Client: My target is a TF-B3 domain-containing protein from Brassiceae, possibly just one domain of it. The site is a patch of strands and neighbouring loops, and the design is an 81-residue helical minibinder.

Target sequence: MNKMILDDPPNPAKIISKQLTKTDLVRNVKLPKKQTESVLTMMTGGTTENLQNGKEVKVLDYIEGNEYTVVLRCTENGKYHFGDGWSTMKHSLKLQEGEILSLYWDYKNQQFIII

Starting binder: SEEEERELAEFLRKLREILRRFQRGEITKEEALAELRRLAEEYPEAFEIFVRFFIENGIEDPDELIAQLVEHYAEVIERRQ

Predicted starting complex, target first:
């Protein structure tokens, strides 16, 4: 099949992946809108109202065996980011500019798993 | 078990390195697919655990999972979000 026909590819794995910018590391990480909204369809309480108030979400790192809690937020303009907890997570993971942070949504356990 | 967790961690570490090399342009899409398939053969139990997470999220084909993961990274690289 021609890959040029992938204008609207599904995201059945429900992954959020962000290639980290300097701003993401200095401030809050900005999450891709379409990927995040795809995850929200499988997230309990993943509503705009809850995200505007801030929703705590677990993030599990199998490589180091660490668990983080971050607050997933949405602005009035529909832009998504991690607020509280992001600083702890990014420093613990030693994330660098240009790295891709990939978060798989495990809907059964209602948590992200770092890939 | 502790052994199963250790093997899963090693599998994920190698998976991440393959995807990083693809992101950096060091290998092609086809090379990344081949390396990921080879990794799955090297760590069959860890791969089965990994696949099971995705099956529970509605992905039923391990080869499709590998292909979709590579396509996902390709999309991220193009969008730079």
């Amino acid at each position: 099949m021609n890959k040029m026909i992938l204008d609207d590819p599904p995201n059945p794995a429900k992954i959020i992946s962000k290639q980290l910018t300097k701003t993401d590391l200095v401030r809050n990480v900005k999450l891709p809108k379409k990927q995040t909204e795809s995850v929200l369809t499988m997230m309990t309480g993943g509503t705009t109202e809850n995200l505007q108030n801030g929703k705590e979400v677990k993030v599990l790192d199998y490589i180091e065996g660490n668990e983080y809690t971050v607050v997933l937020r949405c602005t009035e303009n529909g832009k998504y980011h991690f607020g509280d907890g992001w600083s702890t997570m990014k420093h613990s993971l030693k994330l660098q500019e240009g790295e891709i942070l990939s978060l798989y949504w495990d809907y059964k356990n209602q948590q992200f798993i770092i890939i | 078990s502790e052994e199963e967790e250790r093997e899963l961690a090693e599998f994920l570490r190698k998976l991440r390195e393959i995807l990083r090399r693809f992101q950096r342009g060091e290998i092609t899409k086809e090379e990344a697919l081949a390396e990921l398939r080879r990794l799955a053969e090297e760590y069959p139990e860890a791969f089965e655990i990994f696949v099971r997470f995705f099956i529970e999220n509605g992905i039923e084909d391990p080869d499709e999972l590998i292909a979709q993961l590579v396509e996902h990274y390709a999309e991220v690289i193009e969008r730079r979000q």

How do they meet?

Consultant: The binder's helix 1 lies against target Tyr62 and Ile63, helix 3 covers target Tyr104, and helix 4 crosses the strands bearing target Ile15, Ser17 and Ile100. All structures, and all verdicts on whether binding rises, falls or holds, are computed rather than measured. Each step mutates the incumbent, the best binder so far, and is compared with it.

Client: What does His72 to Asn do in helix 4?

Consultant: It is predicted to bind better and becomes the incumbent. Like histidine, asparagine touches target Ile15 and hydrogen-bonds to target Ser17, though it no longer packs against that serine. Binder Val76 now reaches target Gln19 and binder Arg79 bonds to the target's Ser17 backbone, while binder Tyr73 loses target Ser102. The smaller side chain may let the helix settle differently while preserving its hydrogen bond.

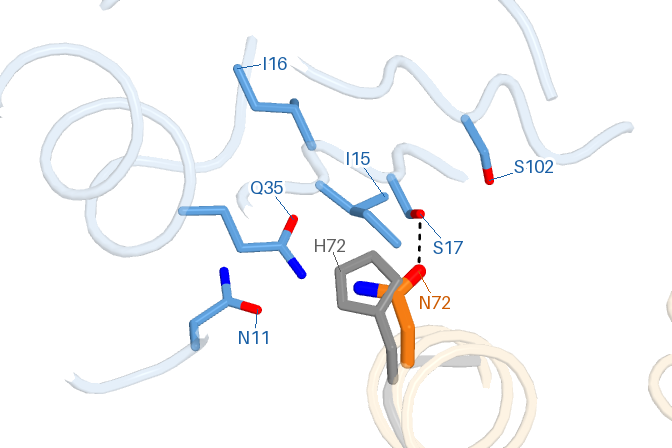
His72 to Asn near target Ile15 and Ser17, with the old side chain gray, the new one orange and target residues blue. Throughout, dashed lines are the polar contacts of just the one model drawn; the discussion ignores those that don't recur across predictions.

Client: And Ala9 to Val with Asn72 to Asp?

Consultant: That pair ranks worse. In helix 1, valine touches target Ile63 just as alanine did, but aspartate loses target Ile15 and Ser17, and the binder shifts. Replacing the amide with a charged group that cannot donate a hydrogen bond is a plausible cause, though valine may contribute.

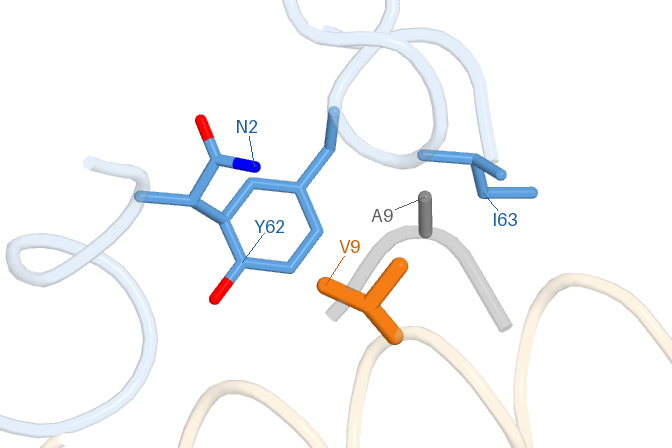
Ala9 to Val beside target Tyr62 and Ile63.

Client: What if Asn72 to Asp comes with Asn57 to Arg?

Consultant: Predicted affinity is far lower. In the incumbent, Asn57 on helix 3 touches target Lys14 and hydrogen-bonds to target Tyr104 and the backbone of target Trp105. The variant cannot be placed reliably, so its contacts cannot tell us which mutation matters more.

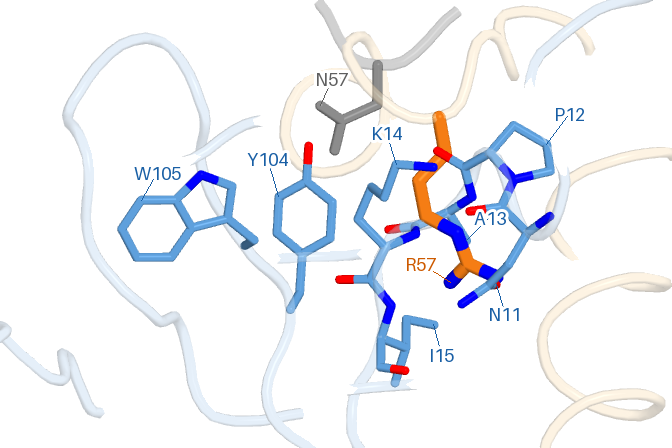
Asn57 to Arg, overlaid on the earlier pose, near target Lys14, Tyr104 and Trp105.

Client: How about Asn57 to Arg alone?

Consultant: It ranks far worse too, so this mutation suffices for a large loss. Arginine trades asparagine's contacts for a salt bridge with target Asp106 and contact with target Tyr107, while binder Phe54 leaves target Ala13. The long, charged side chain probably cannot fit where the short amide did.

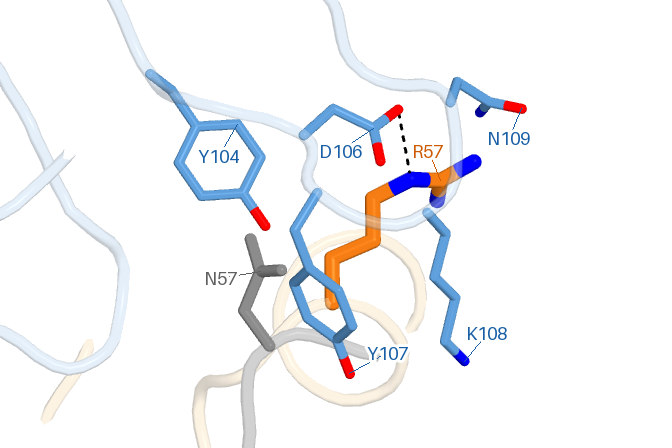
Asn57 to Arg near target Asp106 and Tyr107, with the old binder overlaid on the new pose.

Client: What happens with Arg16 to Gln in helix 1?

Consultant: This is expected to reduce affinity greatly. Arginine donated a hydrogen bond to the backbone of target Ile115, and with glutamine no dependable arrangement emerges. Arginine's reach or charge may matter in this incumbent.

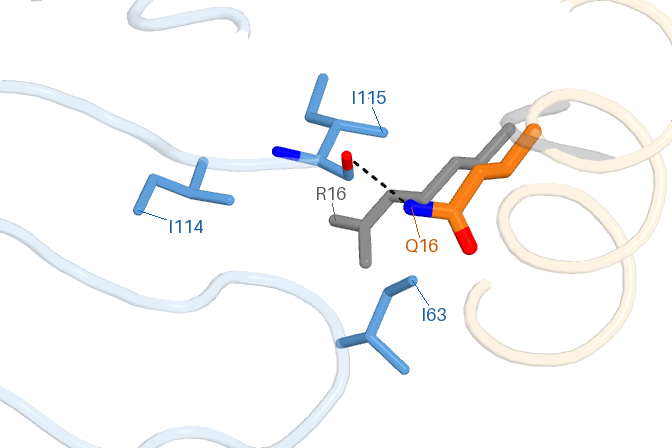
Arg16 to Gln near target Ile63, Ile114 and Ile115.

Client: And reversing a charge in helix 4, Arg79 to Glu?

Consultant: Predicted affinity is about the same, and the incumbent stays. The bond to the target's Ser17 backbone disappears and glutamate finds no lasting partner, which suggests that bond contributes little.

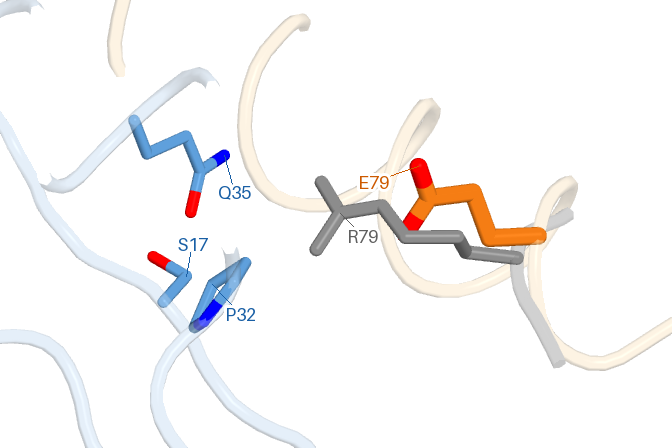
Arg79 to Glu near target Ser17, Pro32 and Gln35.

Client: How does Tyr73 to Lys fare on the same helix?

Consultant: It is far inferior by the score. Lysine still touches target Ile100 and even adds hydrogen bonds to that residue's backbone and to target Ser102. Elsewhere contacts rearrange, with binder Gln23 losing target Gly98 and binder Asn72 losing target Ile15. An aromatic ring may cover the isoleucine better, and new bonds may not repay the cost of partly burying a charge.

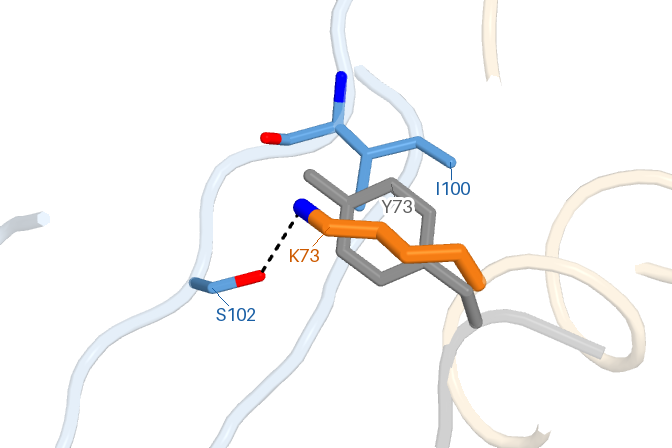
Tyr73 to Lys beside target Ile100 and Ser102.

Client: What about Glu56 to Val in helix 3?

Consultant: The variant is predicted to bind worse. Glutamate lay against target Tyr107 and Lys108, whereas valine holds no steady contact. A short, branched side chain may lack the reach, and it also gives up a negative charge near the lysine.

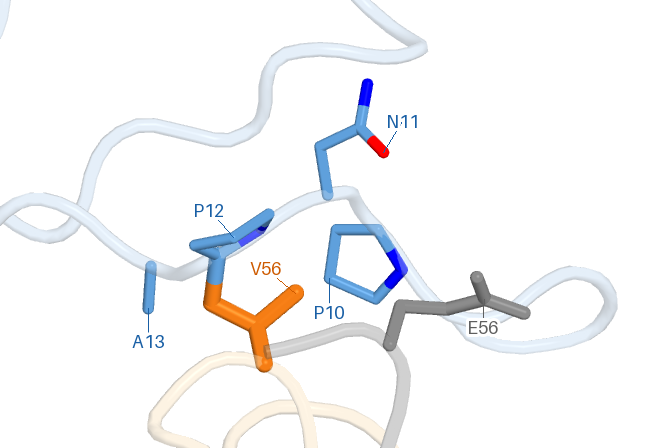
Glu56 to Val with target Pro10 through Ala13, the old binder overlaid on the new pose.

Client: Suppose Arg16 to Phe is paired with Val76 to Gln?

Consultant: That step ranks far worse. It removes arginine's bond to target Ile115 and puts a polar group where valine, on helix 4, rested against target Ser17, Gln19 and Ile100. The modelled complex is too uncertain to separate the effects.

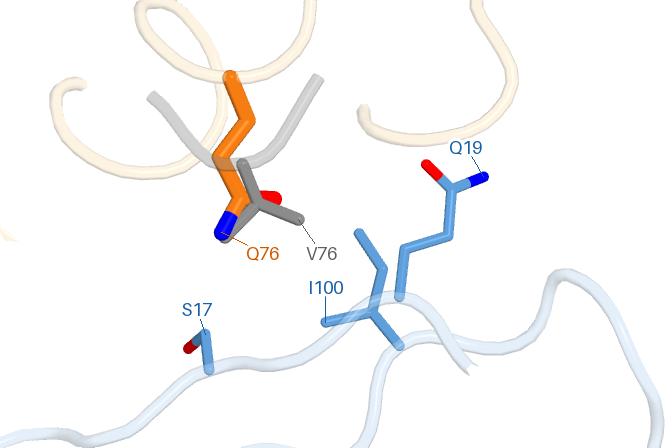
Val76 to Gln, overlaid on the earlier pose, near target Ser17, Gln19 and Ile100.

Client: What comes of Arg13 to Met with Phe54 to Gly?

Consultant: Predicted affinity is far higher, and both mutations join Asn72 in the new incumbent. Methionine on helix 1 touches target Ile63, as arginine did. On helix 3, phenylalanine lay against target Ala13 and Tyr104, whereas glycine hydrogen-bonds to that tyrosine through its backbone. The backbone of binder Phe50 now does so too, and binder Asn57 gains a bond to the target's Ala13 backbone.

Removing the ring may let the helix approach more closely, while methionine may suit its hydrophobic neighbour, but neither mutation is tested alone. Some contacts are lost, including binder Arg16's bond to target Ile115, so that bond appears dispensable here.

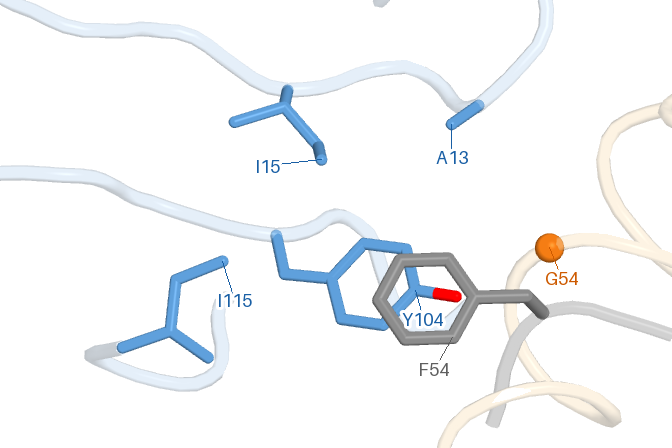
Phe54 to Gly near target Ala13 and Tyr104.

Client: From there, what do Phe50 to Ile and Gln68 to Ser do?

Consultant: They are expected to reduce affinity. Isoleucine keeps the backbone bond and packing with target Tyr104 but loses target Ile115. On helix 4, glutamine hydrogen-bonded to target Asn11 and the target's Ala13 backbone, while serine only grazes target Pro12 and Ala13. Either replacement may be too short for its position.

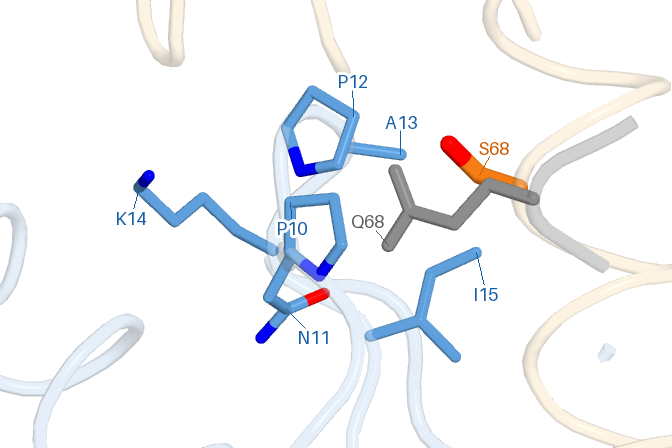
Gln68 to Ser near target Asn11, Pro12 and Ala13.

Client: And Ile59 to Phe, in the loop before helix 4, with Tyr73 to Lys?

Consultant: Together they rank far worse. Phenylalanine retains isoleucine's contacts with target Pro12 and Ala13. Lysine again touches target Ile100 and bonds to target Ser102, while binder Asn57 loses its bond to target Ala13. Lysine is the likelier culprit given its earlier result alone, but that does not clear phenylalanine.

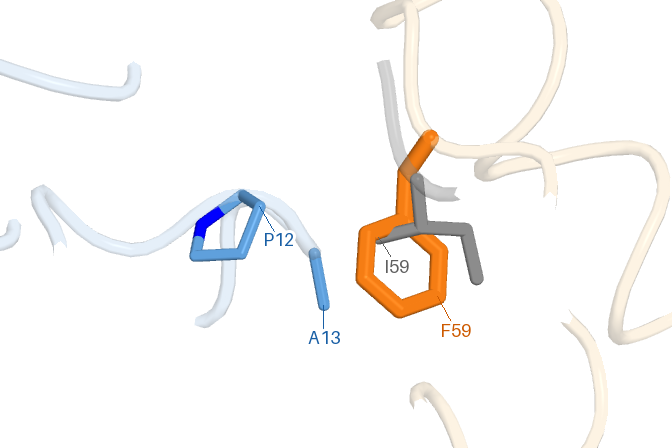
Ile59 to Phe beside target Pro12 and Ala13.

Client: How does Asn57 to Arg behave in this incumbent?

Consultant: It is again predicted to bind far worse. Asparagine now bridges the backbones of target Ala13 and Trp105, and the arginine variant has no trustworthy placement. A compact amide seems well suited to linking these two stretches of the target.

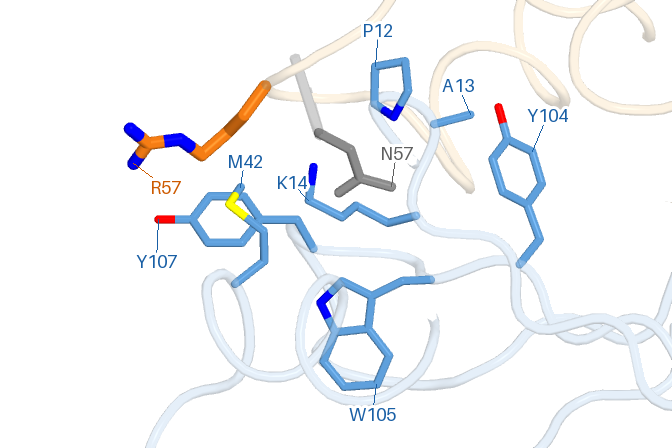
Asn57 to Arg, overlaid on the earlier pose, near target Ala13, Lys14 and Trp105.

Client: What about Glu60 to Ala in the binder's loop?

Consultant: The ranking is essentially unchanged, so the mutation is not kept. Neither side chain has a steady target partner. Binder Arg16 regains its bond to target Ile115 without evident benefit.

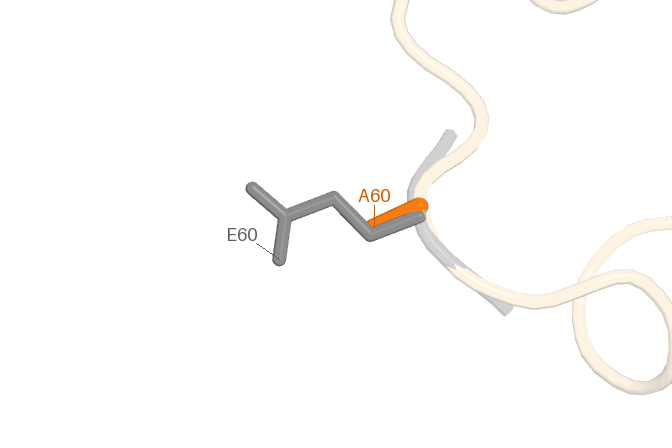
Glu60 to Ala, with no target residue close enough to be drawn.

Client: And Leu69 to Met with Tyr73 to Lys?

Consultant: Predicted affinity falls sharply. These helix 4 residues covered target Ile15 and Ile100 respectively, and the variant's position is unresolved. This fits the other Lys73 results, leaving methionine's own effect unknown.

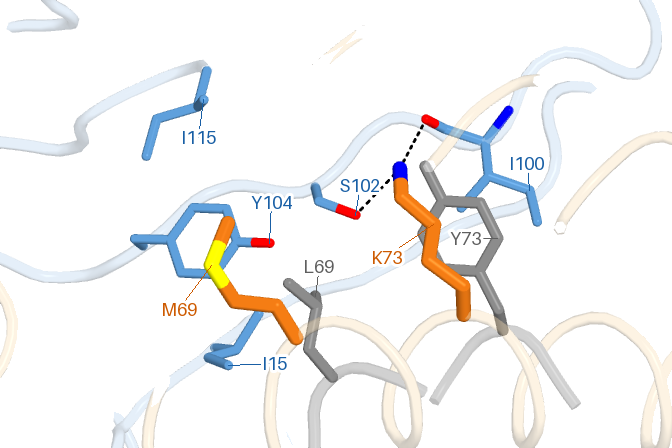
Tyr73 to Lys and Leu69 to Met near target Ile15, Ile100 and Ser102.

Client: What do Ala9 to Met and Gly54 to Ser give?

Consultant: A design far inferior by the score, with no reliable docking. Alanine only brushed target Tyr62 and Ile63, while glycine's backbone bonded to target Tyr104. Serine might disturb that close approach, but earlier designs accommodated phenylalanine there, so size alone is no explanation, and methionine may be responsible.

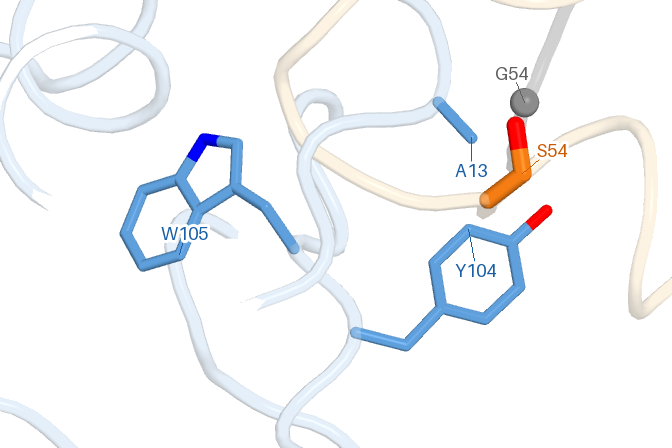
Gly54 to Ser, overlaid on the earlier pose, near target Ala13, Tyr104 and Trp105.

Client: How about Ala9 to Leu with Val76 to Glu?

Consultant: This pair is predicted to bind far worse, and no convincing complex emerges. Leucine may crowd the target's Tyr62 and Ile63, or glutamate may bring an unwelcome charge where valine touched target Gln19 and Ile100. The step cannot distinguish these possibilities.

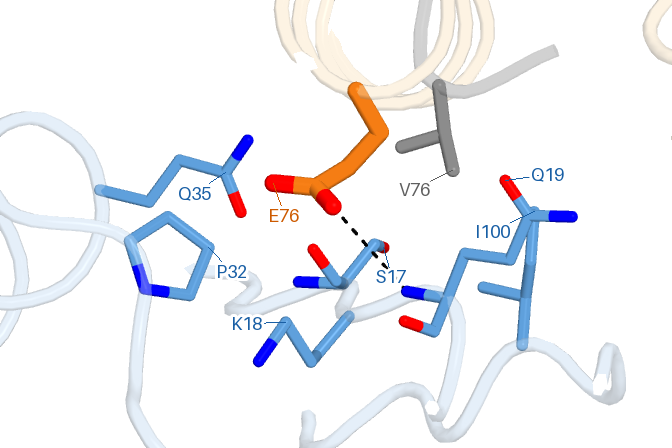
Val76 to Glu near target Ser17, Gln19 and Ile100.

Client: What follows from Gln23 to Arg with Asn57 to Ala?

Consultant: They are expected to reduce affinity substantially. On helix 1, glutamine bonded to the target's Gly98 backbone and touched target Ile100, whereas arginine bonds to the target's Ile115 backbone. Alanine loses asparagine's bridge entirely. The binder shifts, and its Arg20 loses a salt bridge with target Glu99. Either original amide may help hold the binder in register.

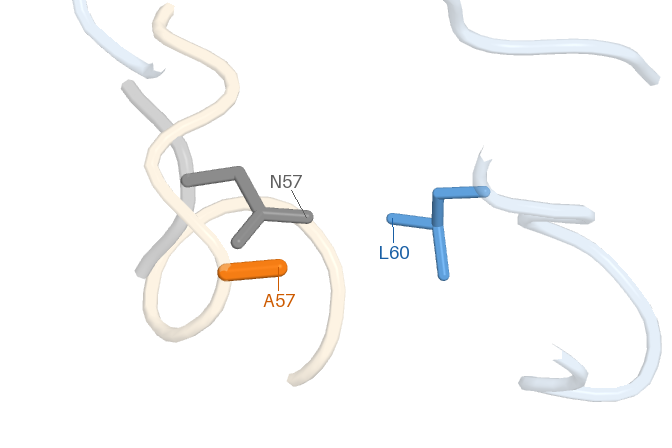
Asn57 to Ala with target Leu60, the old binder overlaid on the new pose.

Client: And Asn57 to Asp?

Consultant: It ranks worse. Aspartate touches target Met42 and bonds through its own backbone to target Asn11, but the bridge between target Ala13 and Trp105 is gone, and binder Asn72 loses target Ser17. Since aspartate is nearly asparagine's size, the loss probably reflects its charge or its missing hydrogen-bond donor.

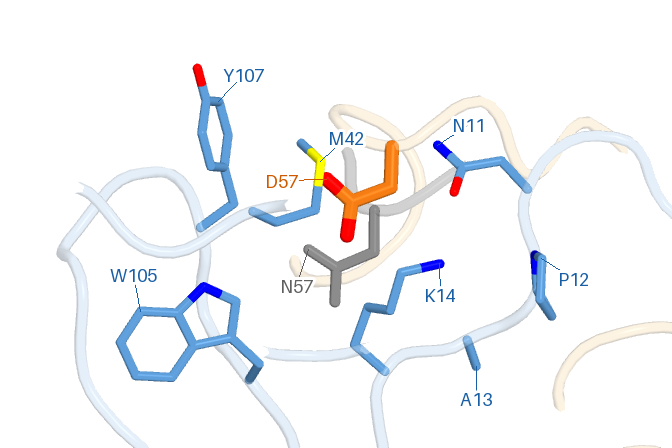
Asn57 to Asp near target Asn11, Ala13, Met42 and Trp105.

Client: Which design is best overall?

Consultant: The one carrying His72 to Asn, Arg13 to Met and Phe54 to Gly. It is predicted to bind far better than the start, with a confidently modelled interface.

Final binder: SEEEERELAEFLMKLREILRRFQRGEITKEEALAELRRLAEEYPEAFEIFVRFGIENGIEDPDELIAQLVENYAEVIERRQ

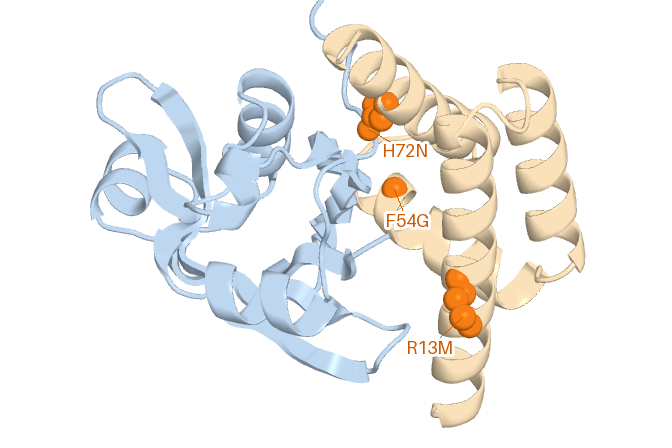
The final complex, with the target pale blue, the binder pale orange and side chains that differ from the start as orange spheres.

Client: So what does this target want from a binder?

Consultant: The predictions favor short, neutral amides at two binder positions: Asn57, bridging the backbones of target Ala13 and Trp105, and Asn72, bonding to target Ser17. They also favor Gly54 together with Met13, a pairing in which the helix 3 backbone bonds to target Tyr104. Around these, they favor keeping binder Tyr73 on target Ile100, and glutamate over valine at binder position 56. Support for binder Gln23, Phe50, Gln68, Leu69 and Val76, and for a small Ala9, is less direct because those residues change only in pairs.

In the binder, the predictions argue against arginine or aspartate at 57 and lysine at 73, even when these make new polar contacts. Replacing Arg16 looks risky although its bond comes and goes, whereas positions 60 and 79 each tolerate the one substitution tried.